Editing a minibinder against a Firehammervirus polysaccharide deacetylase

The target is a polysaccharide deacetylase from Firehammervirus, or possibly one domain of it: MSEIIMIHEVNDKVLKAVESLDPDSIITFDDGLYTQFHYRSHFALFKRVIFFVNPSIICESSEKQSKEYIQCYNAHKKAFKGCFENYMTLDQIQQISRENMYNFEIGSHSYNHKYFKDSKSLIKDIQDSLDFFENHNIPIKSFCFPYNQDSRKPHFIQAVKLKFKDLDIFGNNRVPIESKF

The starting design is a 93-residue minibinder: MSEEERYRRALRGLRELASSEALRNVMGFLTPEERAEVRRALRAARTFDEYYDAYALFLDFAQGVPGLSKRQRRQVVELASKLVAILDIAAGQ

Predicted structure:
Amino acid sequence: MSEIIMIHEVNDKVLKAVESLDPDSIITFDDGLYTQFHYRSHFALFKRVIFFVNPSIICESSEKQSKEYIQCYNAHKKAFKGCFENYMTLDQIQQISRENMYNFEIGSHSYNHKYFKDSKSLIKDIQDSLDFFENHNIPIKSFCFPYNQDSRKPHFIQAVKLKFKDLDIFGNNRVPIESKF
Amino acid sequence: MSEEERYRRALRGLRELASSEALRNVMGFLTPEERAEVRRALRAARTFDEYYDAYALFLDFAQGVPGLSKRQRRQVVELASKLVAILDIAAGQ
């Protein structure tokens, strides 16, 4: 079975580790950070590359975007305060979606990057994200649990599968890229 | 820069990439039949979309090549990076 790799921010350690990964690995990015867009060509030879994004933390415009490196934790702190400058813009997400020559696809990370208390609120948030992507002509074939919440609430996996039968489900079934350093 | 000018510059870049060292370095990884198909597509290409499809064909073949070394993978990534830079010009990034 292909290994599924979890990546947040992209830095030199990530780029070096990626050179040693089996090209049959599935690459997954969480949170829609700008460095994922910037370095996307480094992932051109993998059979499947999924960028999991949350519509609620998309950068508003290129004019507001910071292209500086940031760790995921610090980007999230700024997002909590309403600053989304370290995330991809909608235009960049749409560009990735169109770059099918690289086996790139966009996936749902739910609408709001939350730790959900019950499956009903999770399912609603996923549906809200699917509606957003449909409205912007971004095809979605997969969902990834924010915070790998399936690790603590594995019964959510079945609930999501029953409601969204055509989605591939990701989360705690992934290996963090840091384990490859 | 206008959208028309962005696409003109991108098309020029795609055309120049077709005769680049970056592409020459990786064409040998393909079978003779695959190489011929990519070269035919590049020679026939005139529009942005036609060049895009020709490079997509190359990458599709390259992803199927068994046993590429780390160095060979870096050479394909170098081509992909030049291509991304051109696509970014067209998109206004």
């Amino acid at each position: 079975m292909s290994e599924i790799i979890m990546i947040h921010e992209v830095n030199d350690k990530v780029l070096k580790a990626v050179e040693s990964l089996d090209p049959d690995s599935i690459i997954t990015f969480d949170d829609g950070l700008y460095t994922q867009f910037h370095y996307r060509s480094h992932f051109a030879l993998f059979k499947r590359v999924i960028f999991f994004v949350n519509p609620s933390i998309i950068c508003e415009s290129s004019e507001k975007q910071s292209k500086e490196y940031i760790q995921c934790y610090n980007a999230h702190k700024k997002a909590f305060k309403g600053c989304f400058e370290n995330y991809m813009t909608l235009d960049q997400i749409q560009q990735i979606s169109r770059e099918n020559m690289y086996n790139f696809e966009i996936g749902s990370h739910s609408y709001n990057h939350k730790y959900f208390k019950d499956s009903k609120s999770l399912i609603k948030d996923i549906q809200d994200s699917l509606d957003f992507f449909e409205n912007h002509n971004i095809p979605i074939k997969s969902f990834c649990f924010p915070y790998n919440q399936d690790s603590r609430k594995p019964h959510f996996i079945q609930a999501v599968k029953l409601k969204f039968k055509d989605l591939d489900i990701f989360g705690n079934n992934r290996v963090p890229i840091e384990s490859k350093f | 820069m206008s959208e028309e000018e962005r696409y003109r510059r991108a098309l020029r870049g795609l055309r120049e990439l077709a005769s680049s060292e970056a592409l020459r370095n990786v064409m040998g990884f393909l079978t003779p039949e695959e190489r011929a198909e990519v070269r035919r597509a590049l020679r026939a290409a005139r529009t942005f979309d036609e060049y895009y499809d020709a490079y997509a064909l190359f990458l599709d073949f390259a992803q199927g090549v068994p046993g590429l070394s780390k160095r060979q993978r870096r050479q394909v990534v170098e081509l992909a990076s030049k291509l991304v830079a051109i696509l970014d010009i067209a998109a206004g990034q």

Nothing here is measured in a lab: both the structures and the effects on binding are computed predictions.

The binder meets the target mainly through its fourth and fifth helices. On the target, L45, M101 and Y102 offer a largely nonpolar surface, with S41 and H42 alongside and the charged E19 and R40 toward opposite ends of the site. Each variant is made from the best design so far, initially the starting design.

The first edit is L to V at position 83, in helix 5, where the leucine rests against the target's M101. It is predicted to be harmless but no improvement, and is not kept. Valine still reaches M101, so a shorter nonpolar side chain seems sufficient. The binder's Y52 also gains hydrogen bonds to the target's N100 and M101.

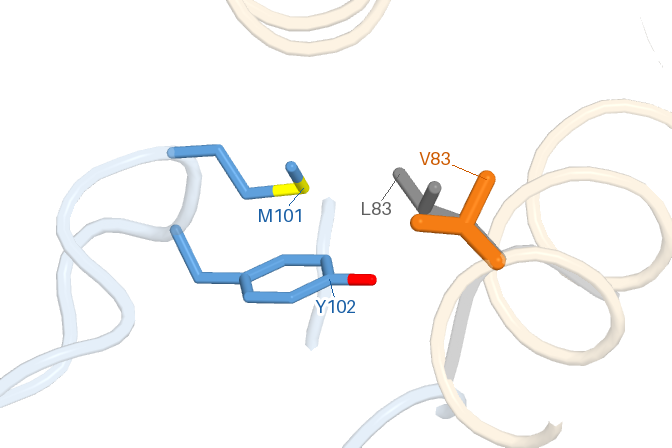
L to V at position 83, with the old side chain in gray, the new one in orange and the target's M101 and Y102 in blue. In every panel, a dashed line is a polar contact in that particular model; a bond that most other predictions lack is treated as absent in the text.

Next, L to I at position 59 comes with D to E at position 88. L59, in helix 4, contacts the target's M101 and Y102. D88, in helix 5, forms a salt bridge with the target's R40 and a hydrogen bond with Q95, close to the like-charged E99. The pair is predicted to be very harmful. The binder can no longer be placed reliably, and neither edit can be singled out.

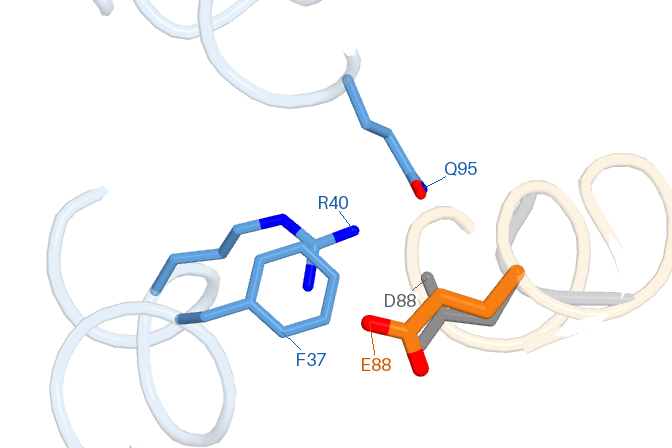
D to E at position 88, overlaid on the earlier pose, with target residues F37, R40 and Q95.

V to L at position 77 enlarges a helix 5 residue that leans on the target's H42. The prediction is that this is harmful. Leucine adds contact with the target's A44 and L45, but the binder's R73 and S81 lose hydrogen bonds and R74 loses its packing against the target's E19. The extra bulk may displace its neighbors.

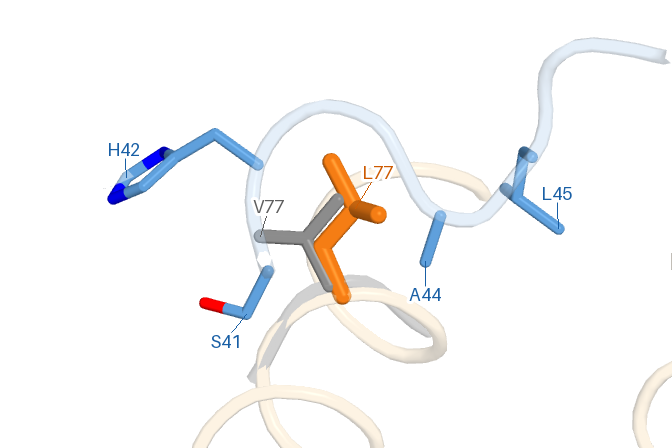
V to L at position 77, with target residues S41, H42, A44 and L45.

K to Q at position 70, early in helix 5, replaces a lysine that lies against the target's S20 and hydrogen-bonds to it. This is predicted to be harmful. Glutamine keeps the bond but not the packing, suggesting that lysine's long chain, or perhaps its charge, contributes.

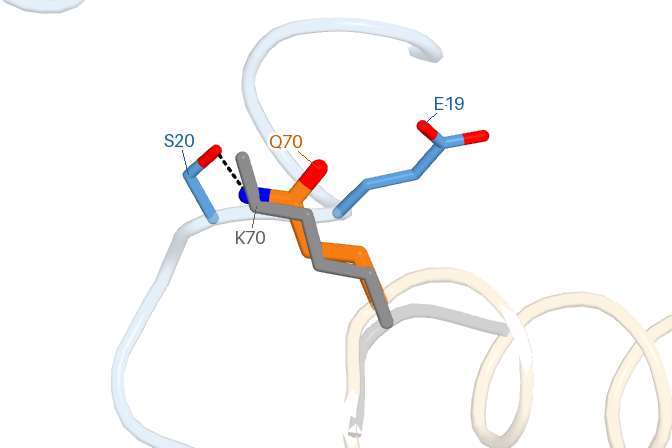
K to Q at position 70, with the target's E19 and S20.

A turn along the helix, R to K at position 74 replaces an arginine that rests on the target's E19 and forms a salt bridge with it. The modelled effect is harmful. Lysine retains both interactions, so the contacts do not explain why.

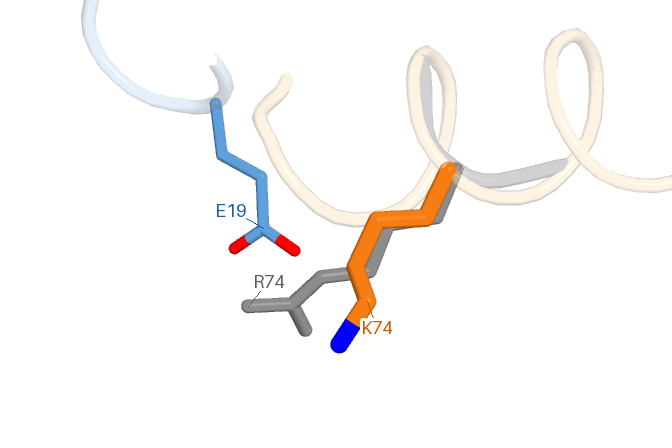
R to K at position 74, beside the target's E19.

Another variant combines Q to W at position 63 with V to Q at position 84. Q63, in helix 4, touches the target's L45 and hydrogen-bonds to N103 and the A44 backbone. V84, in helix 5, nestles among the target's R40, S41 and Y102. Together the edits are predicted to be very harmful, leaving no dependable binding arrangement. A bulky ring in a hydrogen-bonding spot or a polar amide in a packed one could each be responsible.

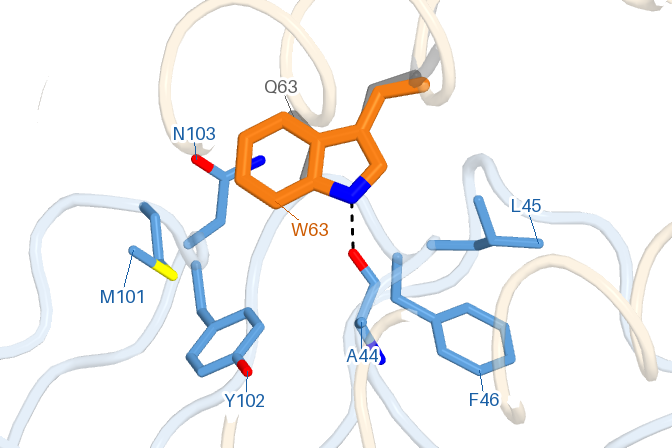
Q to W at position 63, with target residues including A44, L45 and N103.

R to E at position 73 is paired with A to G at position 91, both in helix 5. R73 hydrogen-bonds to the target's backbone at V18 and L21 and lies across P23 and L45, while A91 only grazes Q95. The predicted result is very harmful, and the binder's placement becomes uncertain. Glutamate cannot donate hydrogen bonds to backbone carbonyls, and glycine tends to loosen helices, so either may contribute.

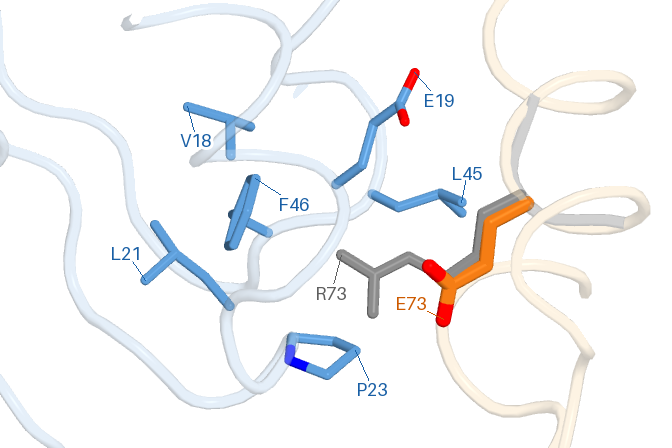
R to E at position 73, overlaid on the earlier pose, with target residues including V18, L21, P23 and L45.

R to N at position 74 puts a short, neutral amide in place of the arginine paired with the target's E19. It is predicted to be very harmful. Asparagine scarcely reaches E19, and the binder's R73 loses its bond to the target's L21 backbone. Losing both reach and charge probably loosens this end of the interface.

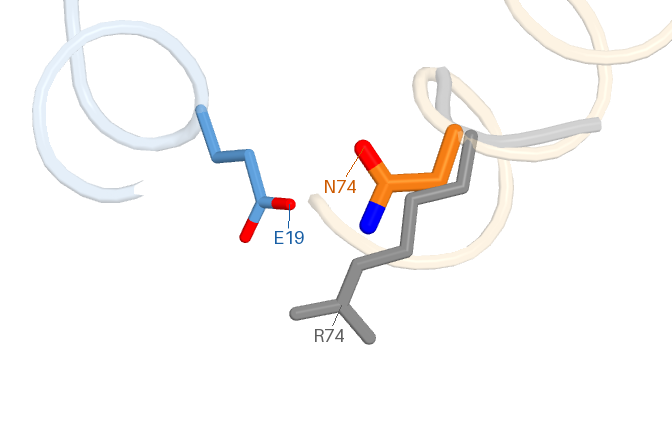
R to N at position 74, beside the target's E19.

A to L at position 80 alters the middle of helix 5, where alanine sits against the target's Y102 and hydrogen-bonds to it through its own backbone. The computed effect is harmful. Leucine gives up Y102 and merely brushes S41 and A44, while the binder's Y52, Q63 and R73 lose hydrogen bonds. There seems to be too little room for it.

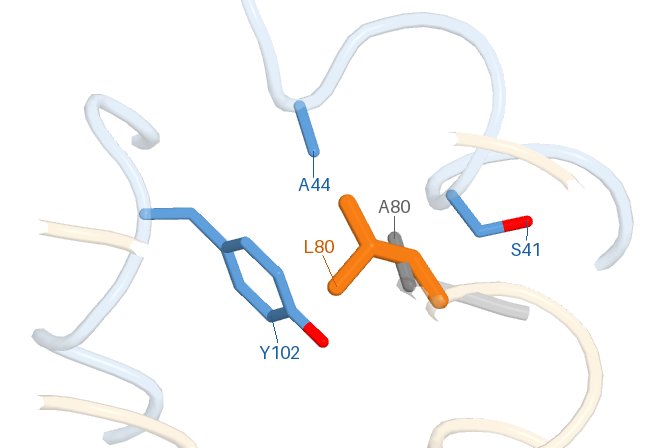
A to L at position 80, with the target's S41, A44 and Y102.

D to L at position 88 swaps the acid that engages the target's R40 and Q95 for a nonpolar group of similar shape. This is predicted to be very harmful, with no convincing fit to the target. Because the edit is made alone, it suggests that aspartate's polar interactions matter despite the target's nearby E99.

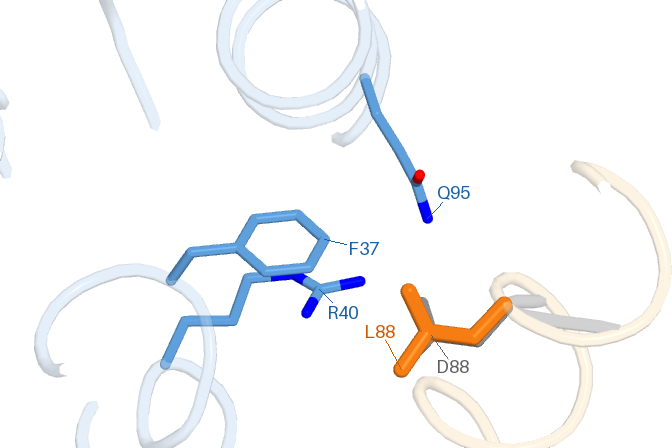
D to L at position 88, overlaid on the earlier pose, with the target's F37, R40 and Q95.

V to I at position 84 adds a carbon to the side chain set among the target's R40, S41 and Y102. It comes out as harmful in the prediction. Isoleucine touches the same residues, so the contacts offer no explanation, though a tight fit is possible.

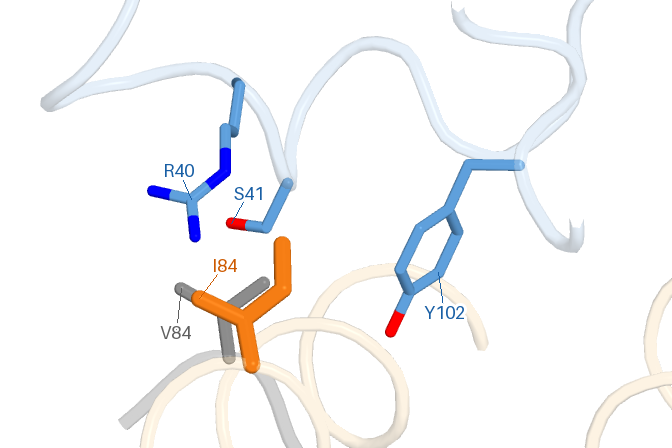
V to I at position 84, with the target's R40, S41 and Y102.

R to H at position 74 exchanges the arginine bridging to the target's E19 for a ring. The edit is predicted to be harmful. Histidine, shorter and mostly uncharged, only skims E19. The missing salt bridge is unlikely to be the whole story, since lysine keeps it and also falls short.

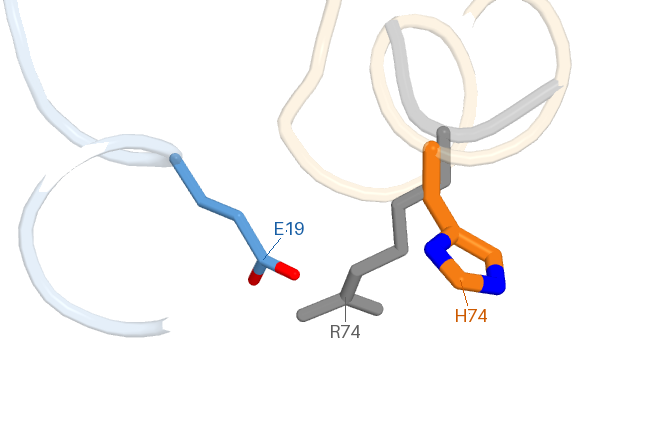
R to H at position 74, beside the target's E19.

R to E at position 74 and D to Y at position 88 together replace the salt-bridge partners of the target's E19 and R40. The combination is predicted to be harmful. The binder adopts a different pose, in which E74 has no consistent partner and Y88 hydrogen-bonds to the target's D31 and H76 while contacting C72, Y73 and Y147. The result therefore says little about how either residue suits the original pose.

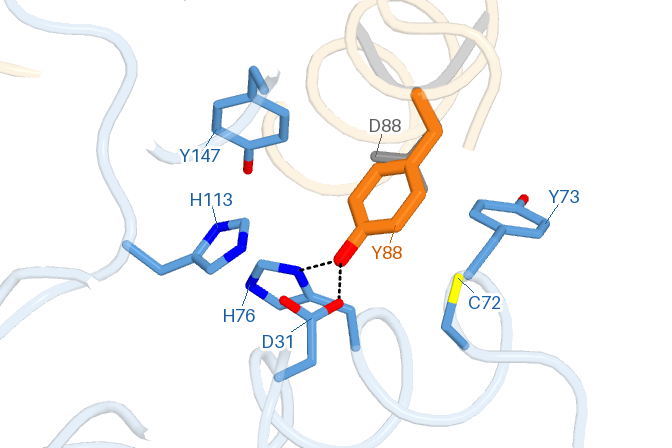
D to Y at position 88, with the old binder overlaid on the new pose and target residues including D31, Y73, H76 and Y147.

S to K at position 81, in helix 5, replaces a serine hydrogen-bonded to the target's S41. Its predicted effect is neutral, so the starting design remains the best design so far. Lysine lies against the target's H42 instead, and the binder's Y52 gains a bond to the target's M101 backbone, which may offset the one lost.

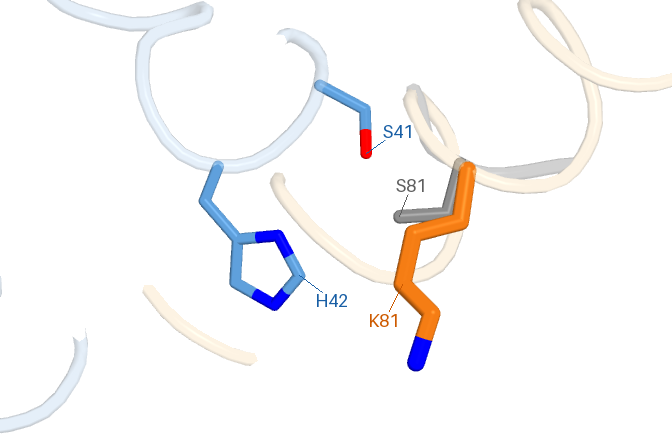
S to K at position 81, with the target's S41 and H42.

In helix 4, D to R at position 60 comes with A to V at position 62. D60 has no consistent target contact, and A62 only brushes the target's L45. The pair is predicted to be very helpful, and this variant becomes the best design so far. R60 hydrogen-bonds to the target's N103, V62 still just grazes L45, and the binder's Y52 gains bonds to the target's N100 and M101. Similar Y52 bonds bring no net gain with valine at 83, so they are probably not the full explanation. Arginine's reach or charge may help, but neither edit is tested alone.

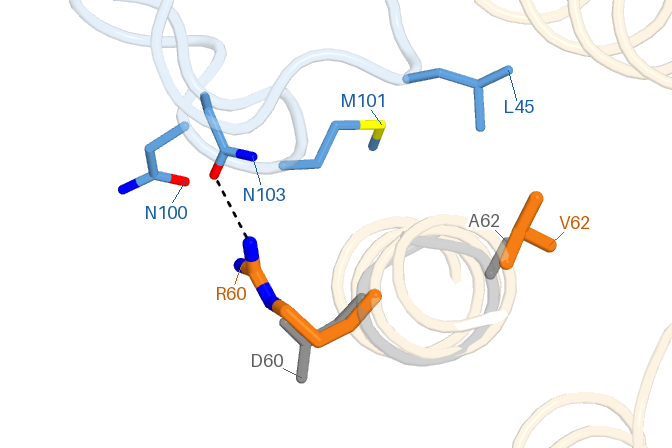
D to R at position 60 and A to V at position 62, with the target's L45, N100, M101 and N103.

With both edits carried forward, Q to R at position 63 replaces the glutamine that contacts the target's A44, L45 and N103. This is predicted to be helpful, and it is kept. Arginine hydrogen-bonds to the backbones of both A44 and M101 while lying against L45 and N103, plausibly tying the binder to two target loops at once. The gain comes even though the binder's R60 loses its bond to N103, and its L83 and L87 lose contact with M101.

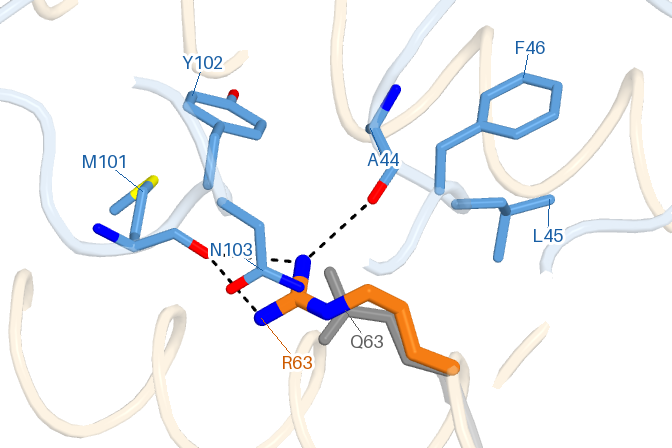
Q to R at position 63, with target residues including A44, L45, M101 and N103.

The best design overall carries D to R at position 60, A to V at position 62 and Q to R at position 63. It is predicted to be far better than the start, with a confidently modelled interface.

Its sequence is: MSEEERYRRALRGLRELASSEALRNVMGFLTPEERAEVRRALRAARTFDEYYDAYALFLRFVRGVPGLSKRQRRQVVELASKLVAILDIAAGQ

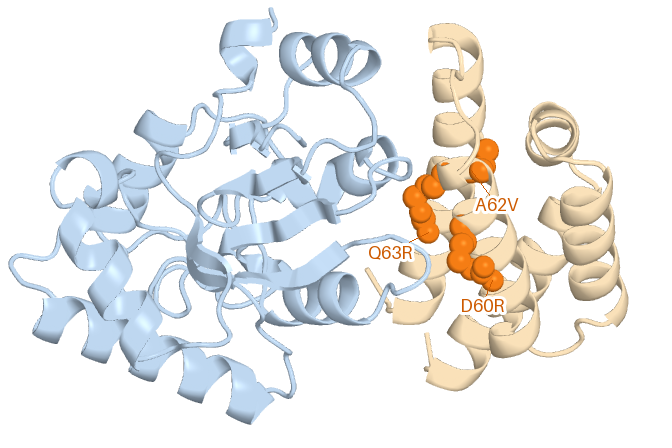
The final complex, with the target in pale blue, the binder in pale orange and the side chains that differ from the start as orange spheres.

The predictions favor a binder whose helix 5 holds charged residues at both ends: K70 at the target's S20, R73 at the backbone around L21, R74 at E19 and D88 at R40. Between them they favor compact side chains, namely V77, A80 and V84, while position 81 tolerates lysine and 83 tolerates valine. On helix 4, they favor Y52, A56 and L59 around the target's M101, arginine at 63 to reach the target's backbone, and R60 with V62 as a pair. They argue against adding bulk at 77, 80 or 84, trading K70 for glutamine, putting leucine at 88, or replacing R74, even with lysine.